The target is the flagellar protein FliJ from Nitrosomonas.

Target sequence: MPDKPTIEKLLDLTQKQSNDSARKLGKLNYQHQEAEKKLNLLLQYRQDYQIHLHNAAKNGIGQIEWQNFITFINKLDVAISEQRTAVKYAESNRDTEKKEYQSFQRKFNSYNTLSQRYQSAEKLKHKKTEQKELDEFSTNQYTRQSTKTK

Starting minibinder sequence: SGEERRRVAQMRAVARTLLEILERQGVISPEEKARLVAAVNDPGADLSELFGRIEEYLDLIDEHARA

Structure prediction before any mutation:
């Protein structure tokens, strides 16, 4: 069982590790959210484009114009597929760091519990020493008073 | 005018996202991406022309994948 100075060093270390991991997790969460926002942006753009194509077809679209619309949607779908992969990668990075953060938090909590136990044990030991000194003082004062009367 | 400004901002965001994807796929260099993004962000930009150029780059993703 580590001594108190060692526990305090481990607390400082795991707190620093936890803080660094929390900072990294915040960045990775932001990156994941931004990747999702970009994907949704592309999906909305695709939907708007598809509605435009539907309306153009209803009003009598030429064969070449129709092919140009379909060709662009296919190109856009390639970009959307790539962005889906980017979202998956960002999610994986965030989830991995979240597990690391949770691990550092568990270590910190364990060391904090040990630190609290040492502080409680020291407080009890100090209280017992103070009581023993008070008892000895009272006994010595009583003995001296008795000697004085003789 | 407020709706038109919002739609133009969305189109710029789409263009920037597509350019980002093109750079990741190796179709354009980081330097080319930076120049094109600056052009997209220019208030006087012809977004129709810029999307045309982006579309041409998107063709290269398909041809690159089949080569």
């Amino acid at each position: 069982m580590p001594d108190k100075p060692t526990i305090e060093k481990l607390l400082d270390l795991t707190q620093k590790q936890s803080n660094d991991s929390a900072r990294k997790l915040g960045k990775l969460n932001y990156q994941h959210q931004e990747a999702e926002k970009k994907l949704n942006l592309l999906l909305q753009y695709r939907q708007d484009y598809q509605i435009h194509l539907h309306n153009a077809a209803k009003n009598g679209i030429g064969q070449i114009e129709w092919q140009n619309f379909i060709t662009f949607i296919n190109k856009l779908d390639v970009a959307i597929s790539e962005q889906r992969t980017a979202v998956k990668y960002a999610e994986s990075n965030r989830d991995t760091e979240k597990k690391e953060y949770q691990s550092f938090q568990r270590k910190f909590n364990s060391y904090n519990t040990l630190s609290q136990r040492y502080q409680s044990a020291e407080k009890l030991k100090h209280k017992k020493t103070e009581q023993k000194e008070l008892d000895e003082f009272s006994t010595n004062q009583y003995t001296r008073q008795s000697t004085k009367t003789k | 005018s407020g709706e038109e400004r919002r739609r133009v901002a969305q189109m710029r965001a789409v263009a920037r996202t597509l350019l980002e994807i093109l750079e990741r796929q190796g179709v354009i260099s980081p330097e080319e991406k930076a120049r094109l993004v600056a052009a997209v962000n220019d208030p006087g930009a012809d977004l129709s022309e810029l999307f045309g150029r982006i579309e041409e780059y998107l063709d290269l993703i398909d041809e690159h994948a089949r080569a």

The structures and binding effects described here all come from prediction, not from measurement.

Can a binder with methionine in place of both Ala13 and Glu20, and leucine in place of Glu55, be expected to engage FliJ better? No, it is predicted to be far worse than the starting design, our first baseline. In that design, Ala13 touches the target's Leu41, Glu20 forms a salt bridge with its Lys38, and Glu55 lies against its Phe72 while pairing with its Lys75. The variant cannot be placed reliably on the target. Losing the charge pairs is a plausible cause, though no single substitution can be blamed.

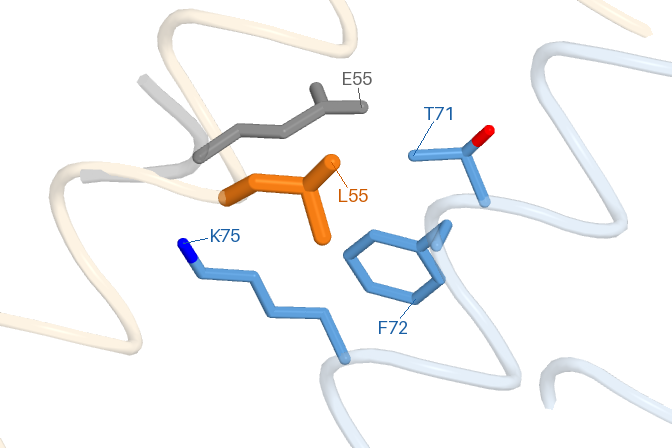
Leucine in place of Glu55 near target Thr71, Phe72 and Lys75, with the old side chain gray, the new one orange and target residues blue. Here and below, any dashes link polar atoms that lie close in one sampled model; the text counts only contacts that most of the models share.

Is predicted binding worse or better with phenylalanine in place of the binder's Arg24? Much worse. Arg24, on the first helix, makes a hydrogen bond to the target's Gln83. A phenyl ring cannot supply that bond, which may be why no dependable complex emerges.

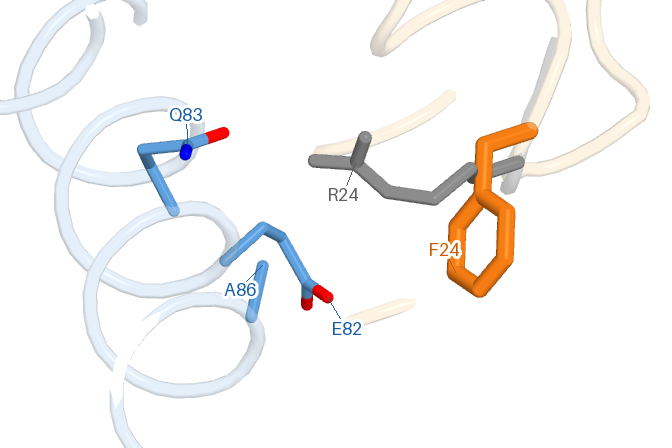
Phenylalanine in place of Arg24, beside target Glu82, Gln83 and Ala86.

With valine in place of the binder's Glu20, which way does modelled binding move? Sharply downward. Valine is short and uncharged, so it cannot keep the salt bridge to the target's Lys38, and it also suits a helix less well. Either could explain why the binder's position becomes uncertain.

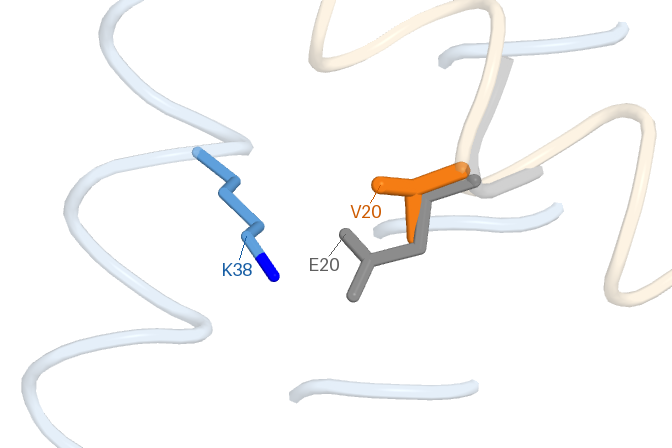
Valine in place of Glu20, next to target Lys38.

Does the binder benefit from glutamate in place of Val14, lysine in place of Gln25 and tryptophan in place of Ile61? No, the prediction is strongly detrimental. Val14 rests against the target's Leu41 and Tyr45, Gln25 hydrogen-bonds to its Glu82, and Ile61 meets its Val78. A charge in a greasy patch or an oversized ring could be disruptive, but with no trustworthy structure the effects cannot be separated.

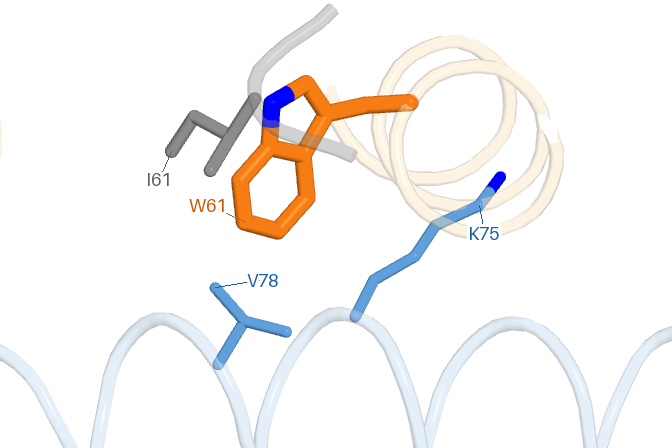
Tryptophan in place of Ile61, overlaid on the baseline pose near target Lys75 and Val78.

Is the binder expected to fare worse or better with serine in place of Ala13, phenylalanine in place of Leu58 and lysine in place of Ile61? Far worse. The original residues make nonpolar contacts with the target's Leu41, Lys75 and Val78, respectively, while the variant finds no convincing fit. Added polarity, ring bulk and a positive charge near the target's Lys75 are all possible contributors.

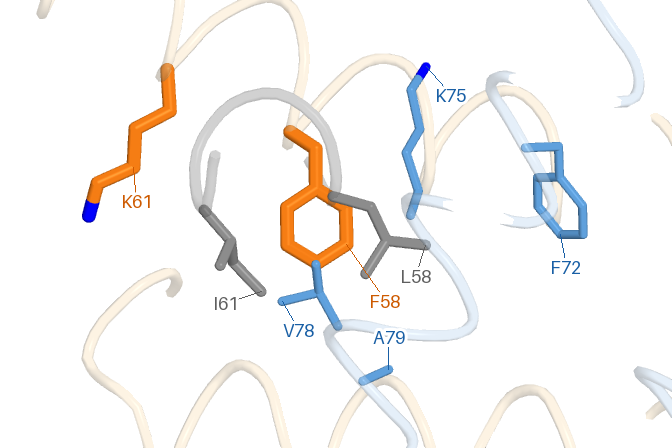
Phenylalanine in place of Leu58 and lysine in place of Ile61, laid onto the baseline pose by target Phe72, Lys75, Val78 and Ala79.

In which direction does glutamine in place of the binder's Ile21 shift predicted binding? Steeply downward. Ile21 covers the target's Ala79, whose methyl side chain offers an amide nothing to bond with. The variant has no well-defined bound arrangement, suggesting that this spot needs a hydrophobic partner.

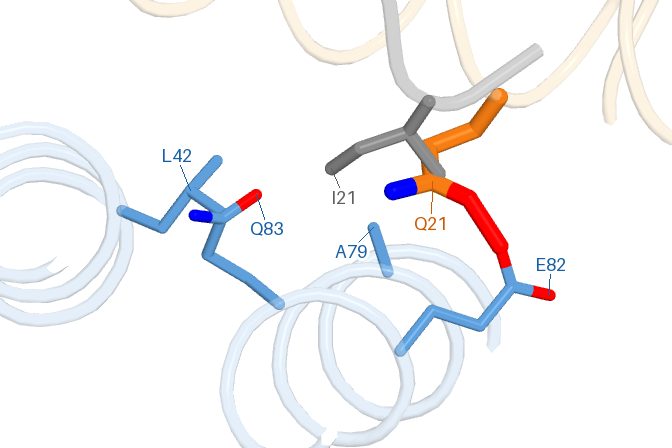
Glutamine in place of Ile21, among target Leu42, Ala79, Glu82 and Gln83.

Can phenylalanine in place of the binder's Val14 be regarded as helpful? No, computed binding suffers greatly. Valine fits against the target's Leu41 and Tyr45, whereas the variant cannot be positioned with any assurance. Since both side chains are hydrophobic, the likely problem is the size or shape of the ring.

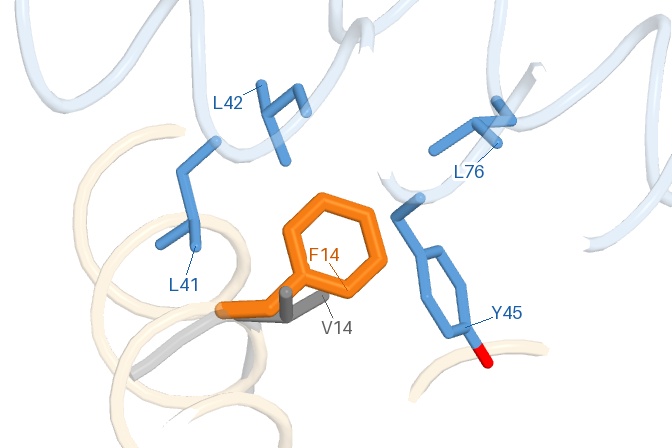
Phenylalanine in place of Val14, superimposed on the baseline pose with target Leu41, Leu42, Tyr45 and Leu76.

Is modelled binding worse or better with methionine in place of the binder's Leu58? Neither; it is about the same. On the third helix, leucine leans on the target's Lys75, and methionine reaches its Phe72 and Leu76 as well. A flexible nonpolar chain appears acceptable here, but the added contacts bring no clear gain, so the baseline keeps leucine.

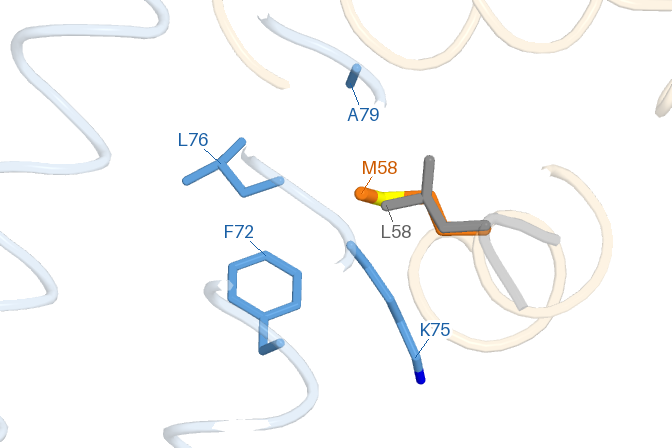
Methionine in place of Leu58, with target Phe72, Lys75, Leu76 and Ala79.

Which way does binding go when the binder has asparagine in place of Ala13, tryptophan in place of Glu20 and alanine in place of Gln25? Far downward, by prediction. The new side chains can make neither the salt bridge to the target's Lys38 nor the hydrogen bond to its Glu82, and a polar group replaces the methyl beside its Leu41. Any of these could account for the lack of a credible complex.

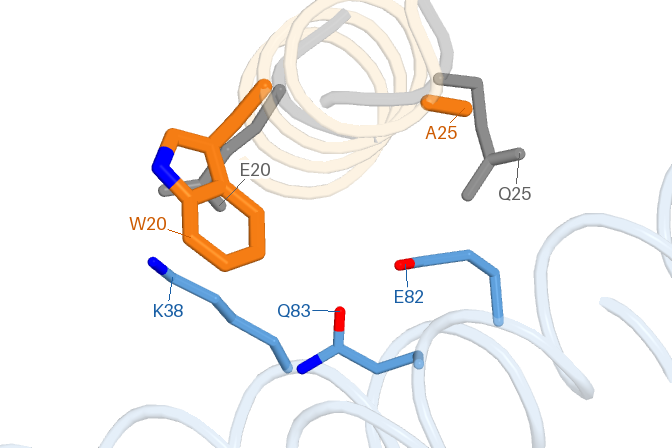
Alanine in place of Gln25 and tryptophan in place of Glu20, overlaid on the baseline pose near target Lys38, Glu82 and Gln83.

Is glutamine in place of the binder's Thr17 beneficial? No, it is predicted to be highly detrimental. Threonine tucks against the target's Lys38 and Leu42, and with glutamine the binding geometry is unresolved. A longer polar side chain probably sits poorly between a leucine and the hydrocarbon stem of a lysine.

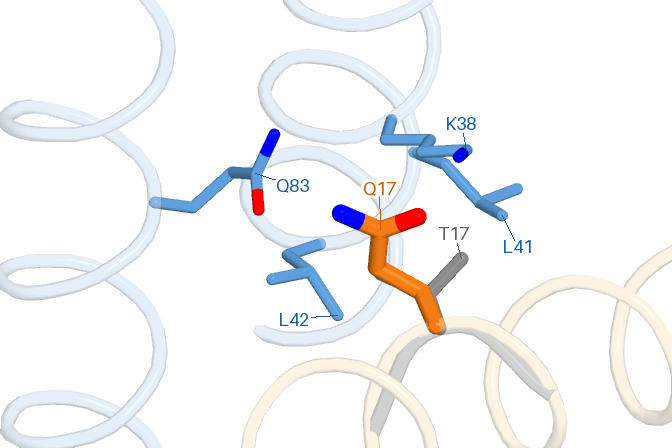
Glutamine in place of Thr17, laid onto the baseline pose with target Lys38, Leu41, Leu42 and Gln83.

Is predicted binding worse or better for a binder with valine in place of Thr17, alanine in place of Glu31 and glutamate in place of Ala39? Better, and this variant becomes the baseline. Valine keeps threonine's branched shape and its contacts with the target's Lys38 and Leu42, while exchanging a hydroxyl for a methyl that may suit those surfaces better. Binder positions 31 and 39, on the second helix, have no steady contact with FliJ before or after. They could still influence the fold or its charge, so valine cannot take sole credit.

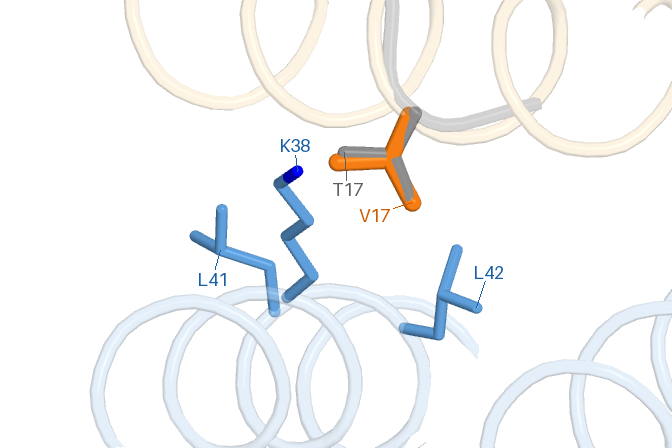
Valine in place of Thr17, beside target Lys38, Leu41 and Leu42.

From this baseline, where does tyrosine in place of the binder's Glu20 take computed binding? A long way down. Glutamate both lies along the target's Lys38 and pairs with its charge. An aromatic ring can in principle interact with lysine, yet this variant yields no reliable placement. Together with the result for valine at position 20, that points to a need for the negative charge.

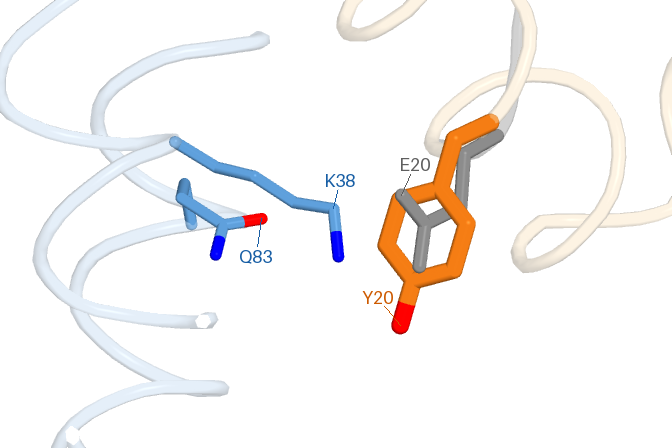
Tyrosine in place of Glu20, near target Lys38 and Gln83.

Can serine in place of the binder's Asp59 be counted as an advantage? No, its predicted effect is inconsequential. Aspartate touches the target's Lys75 and forms a salt bridge with it, while serine makes a hydrogen bond to the same residue. One polar interaction seems able to stand in for the other here. The baseline retains aspartate.

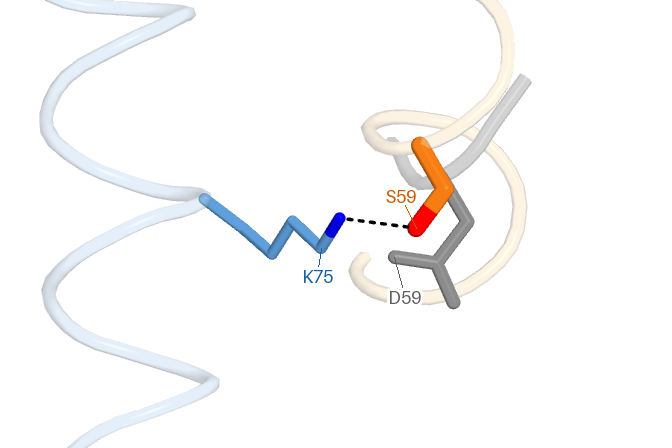
Serine in place of Asp59, next to target Lys75.

Does the binder do worse or better with alanine in place of Val14, tyrosine in place of Arg24 and alanine in place of Arg66? Much worse in the prediction. Alanine offers less surface than valine to the target's Leu41 and Tyr45, and tyrosine may not reproduce arginine's hydrogen bond to its Gln83. Arg66 has no lasting contact with FliJ, making the other substitutions likelier causes, although the complex is too uncertain to confirm this.

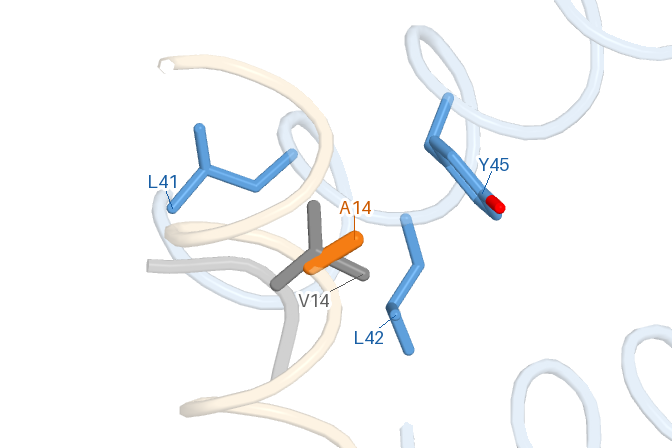
Alanine in place of Val14, with target Leu41, Leu42 and Tyr45.

What direction does predicted binding take with glutamine in place of the binder's Leu47? Upward, and the substitution joins the baseline. Neither side chain at this third-helix position makes steady contact with FliJ, but the interface changes elsewhere. The binder's Phe51 gains contact with the target's Tyr49, and the binder's Ile54 with the target's Tyr45 and Phe72. Meanwhile, binder Leu18 loosens from target Leu42, and binder Gln25 loses both its hydrogen bond and its packing with target Glu82. The substitution may let the third helix settle closer to the target's aromatic rings, an indirect effect whose cause the contacts do not reveal.

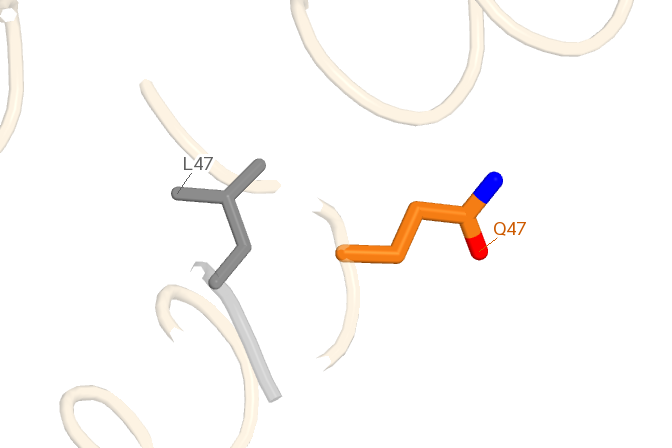
Glutamine in place of Leu47, with no target residue near enough to be drawn.

Does tyrosine in place of the binder's Leu18 aid engagement of FliJ? No, modelled binding is essentially unchanged. Leucine only grazes the target's Leu42 and Ala79, whereas tyrosine rests against both. The binder's Val14 also gains contact with the target's Leu41 and Leu42, but binder Phe51 parts from target Tyr49. The gains and the loss may offset each other, and leucine stays.

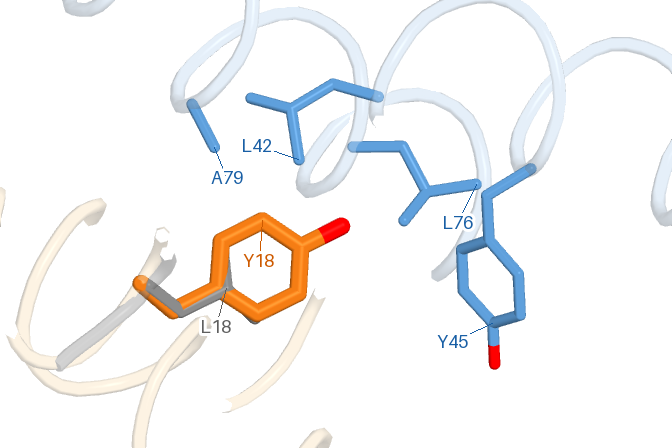
Tyrosine in place of Leu18, among target Leu42, Tyr45, Leu76 and Ala79.

Is expected binding worse or better when the binder combines tyrosine in place of Leu18, phenylalanine in place of Leu58 and glutamate in place of Asp62? Far worse. In the current baseline, Leu58 nestles among the target's Phe72, Lys75 and Leu76, and Asp62 also touches that lysine. The variant has no clear bound position. Tyrosine alone is tolerated, and both variants with phenylalanine at position 58 fare badly, so crowding by that ring is a reasonable suspicion, though it is not tested by itself.

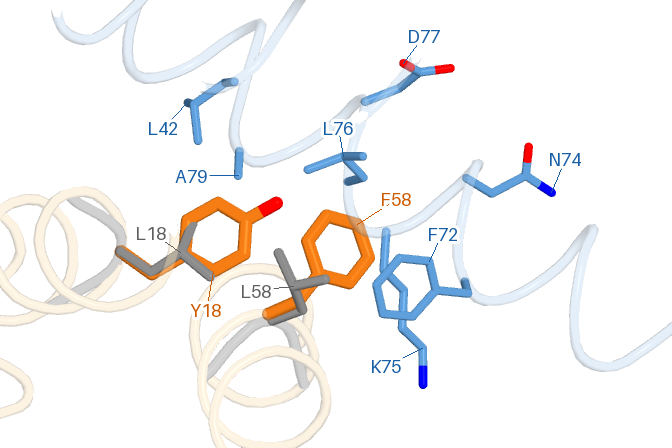
Phenylalanine in place of Leu58 and tyrosine in place of Leu18, overlaid on the baseline pose with target Leu42, Phe72, Asn74, Lys75, Leu76, Asp77 and Ala79.

With methionine in place of each of the binder's Phe51, Arg53 and Glu55, which way does predicted binding move? Neither way to any real extent, so the baseline stands. Met51 preserves the contacts with the target's Tyr49 and Phe72, and Met55 still meets that phenylalanine. Binder position 53 remains without a steady partner, while binder Ile54 loses touch with target Tyr45. Glu55 has no salt bridge in this baseline, which may explain why a neutral chain serves about as well.

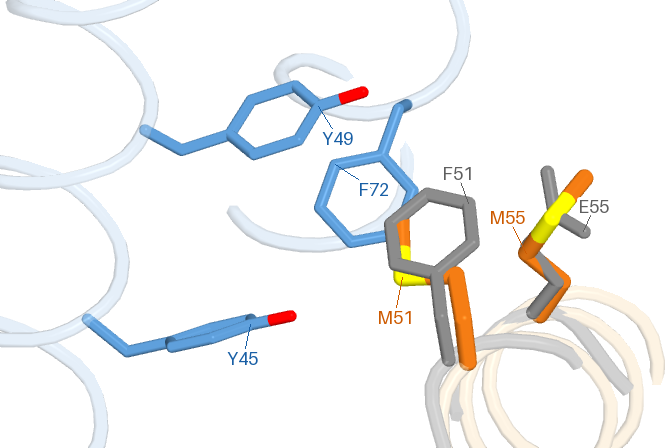
Methionine in place of Phe51 and of Glu55, near target Tyr45, Tyr49 and Phe72.

The best design overall carries valine in place of Thr17, alanine in place of Glu31, glutamate in place of Ala39 and glutamine in place of Leu47. It is predicted to bind far better than the starting design, and its interface is modelled with confidence.

Final sequence: SGEERRRVAQMRAVARVLLEILERQGVISPAEKARLVAEVNDPGADQSELFGRIEEYLDLIDEHARA

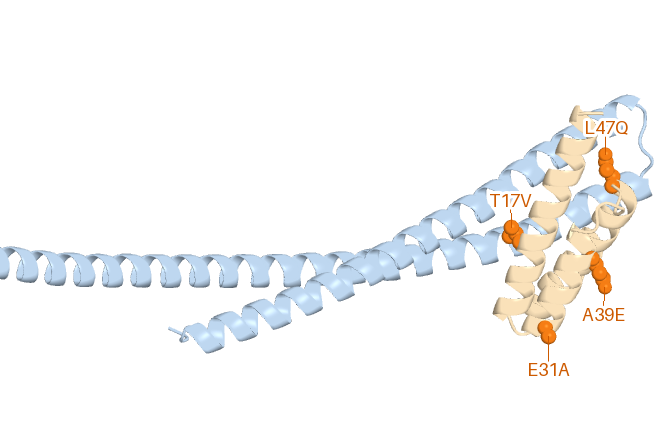
The whole final complex, with the target pale blue, the binder pale orange and the side chains that differ from the start as orange spheres.

On the binder's first helix, the predictions favor compact nonpolar side chains: Ala13 against the target's Leu41, Val14 against its Tyr45, Val17 against its Lys38 and Leu42, and Ile21 against its Ala79 and Glu82. Polar residues border this strip, with binder Gln10 bonding to target Asp48, binder Glu20 to target Lys38, and binder Arg24 to target Gln83. The glutamate and arginine look especially worth keeping, since every variant replacing either fares much worse.

On the third helix, the predictions favor hydrophobic side chains at positions 51, 54, 58 and 61, covering the target's Tyr45, Tyr49, Phe72, Leu76 and Ala79, together with glutamine over leucine at the noncontacting position 47. This side allows some latitude, accepting methionine at 58, methionines at 51, 53 and 55 together, and either aspartate or serine at 59 opposite the target's Lys75.

The predictions argue against an aromatic ring at binder position 14 or 24, glutamine at 17 or 21, and loss of the acid at 20, and more tentatively against phenylalanine at 58. They also give little reason to pursue extra contacts for their own sake, as reaching more of the target from position 18 or 58 leaves expected binding about where it is.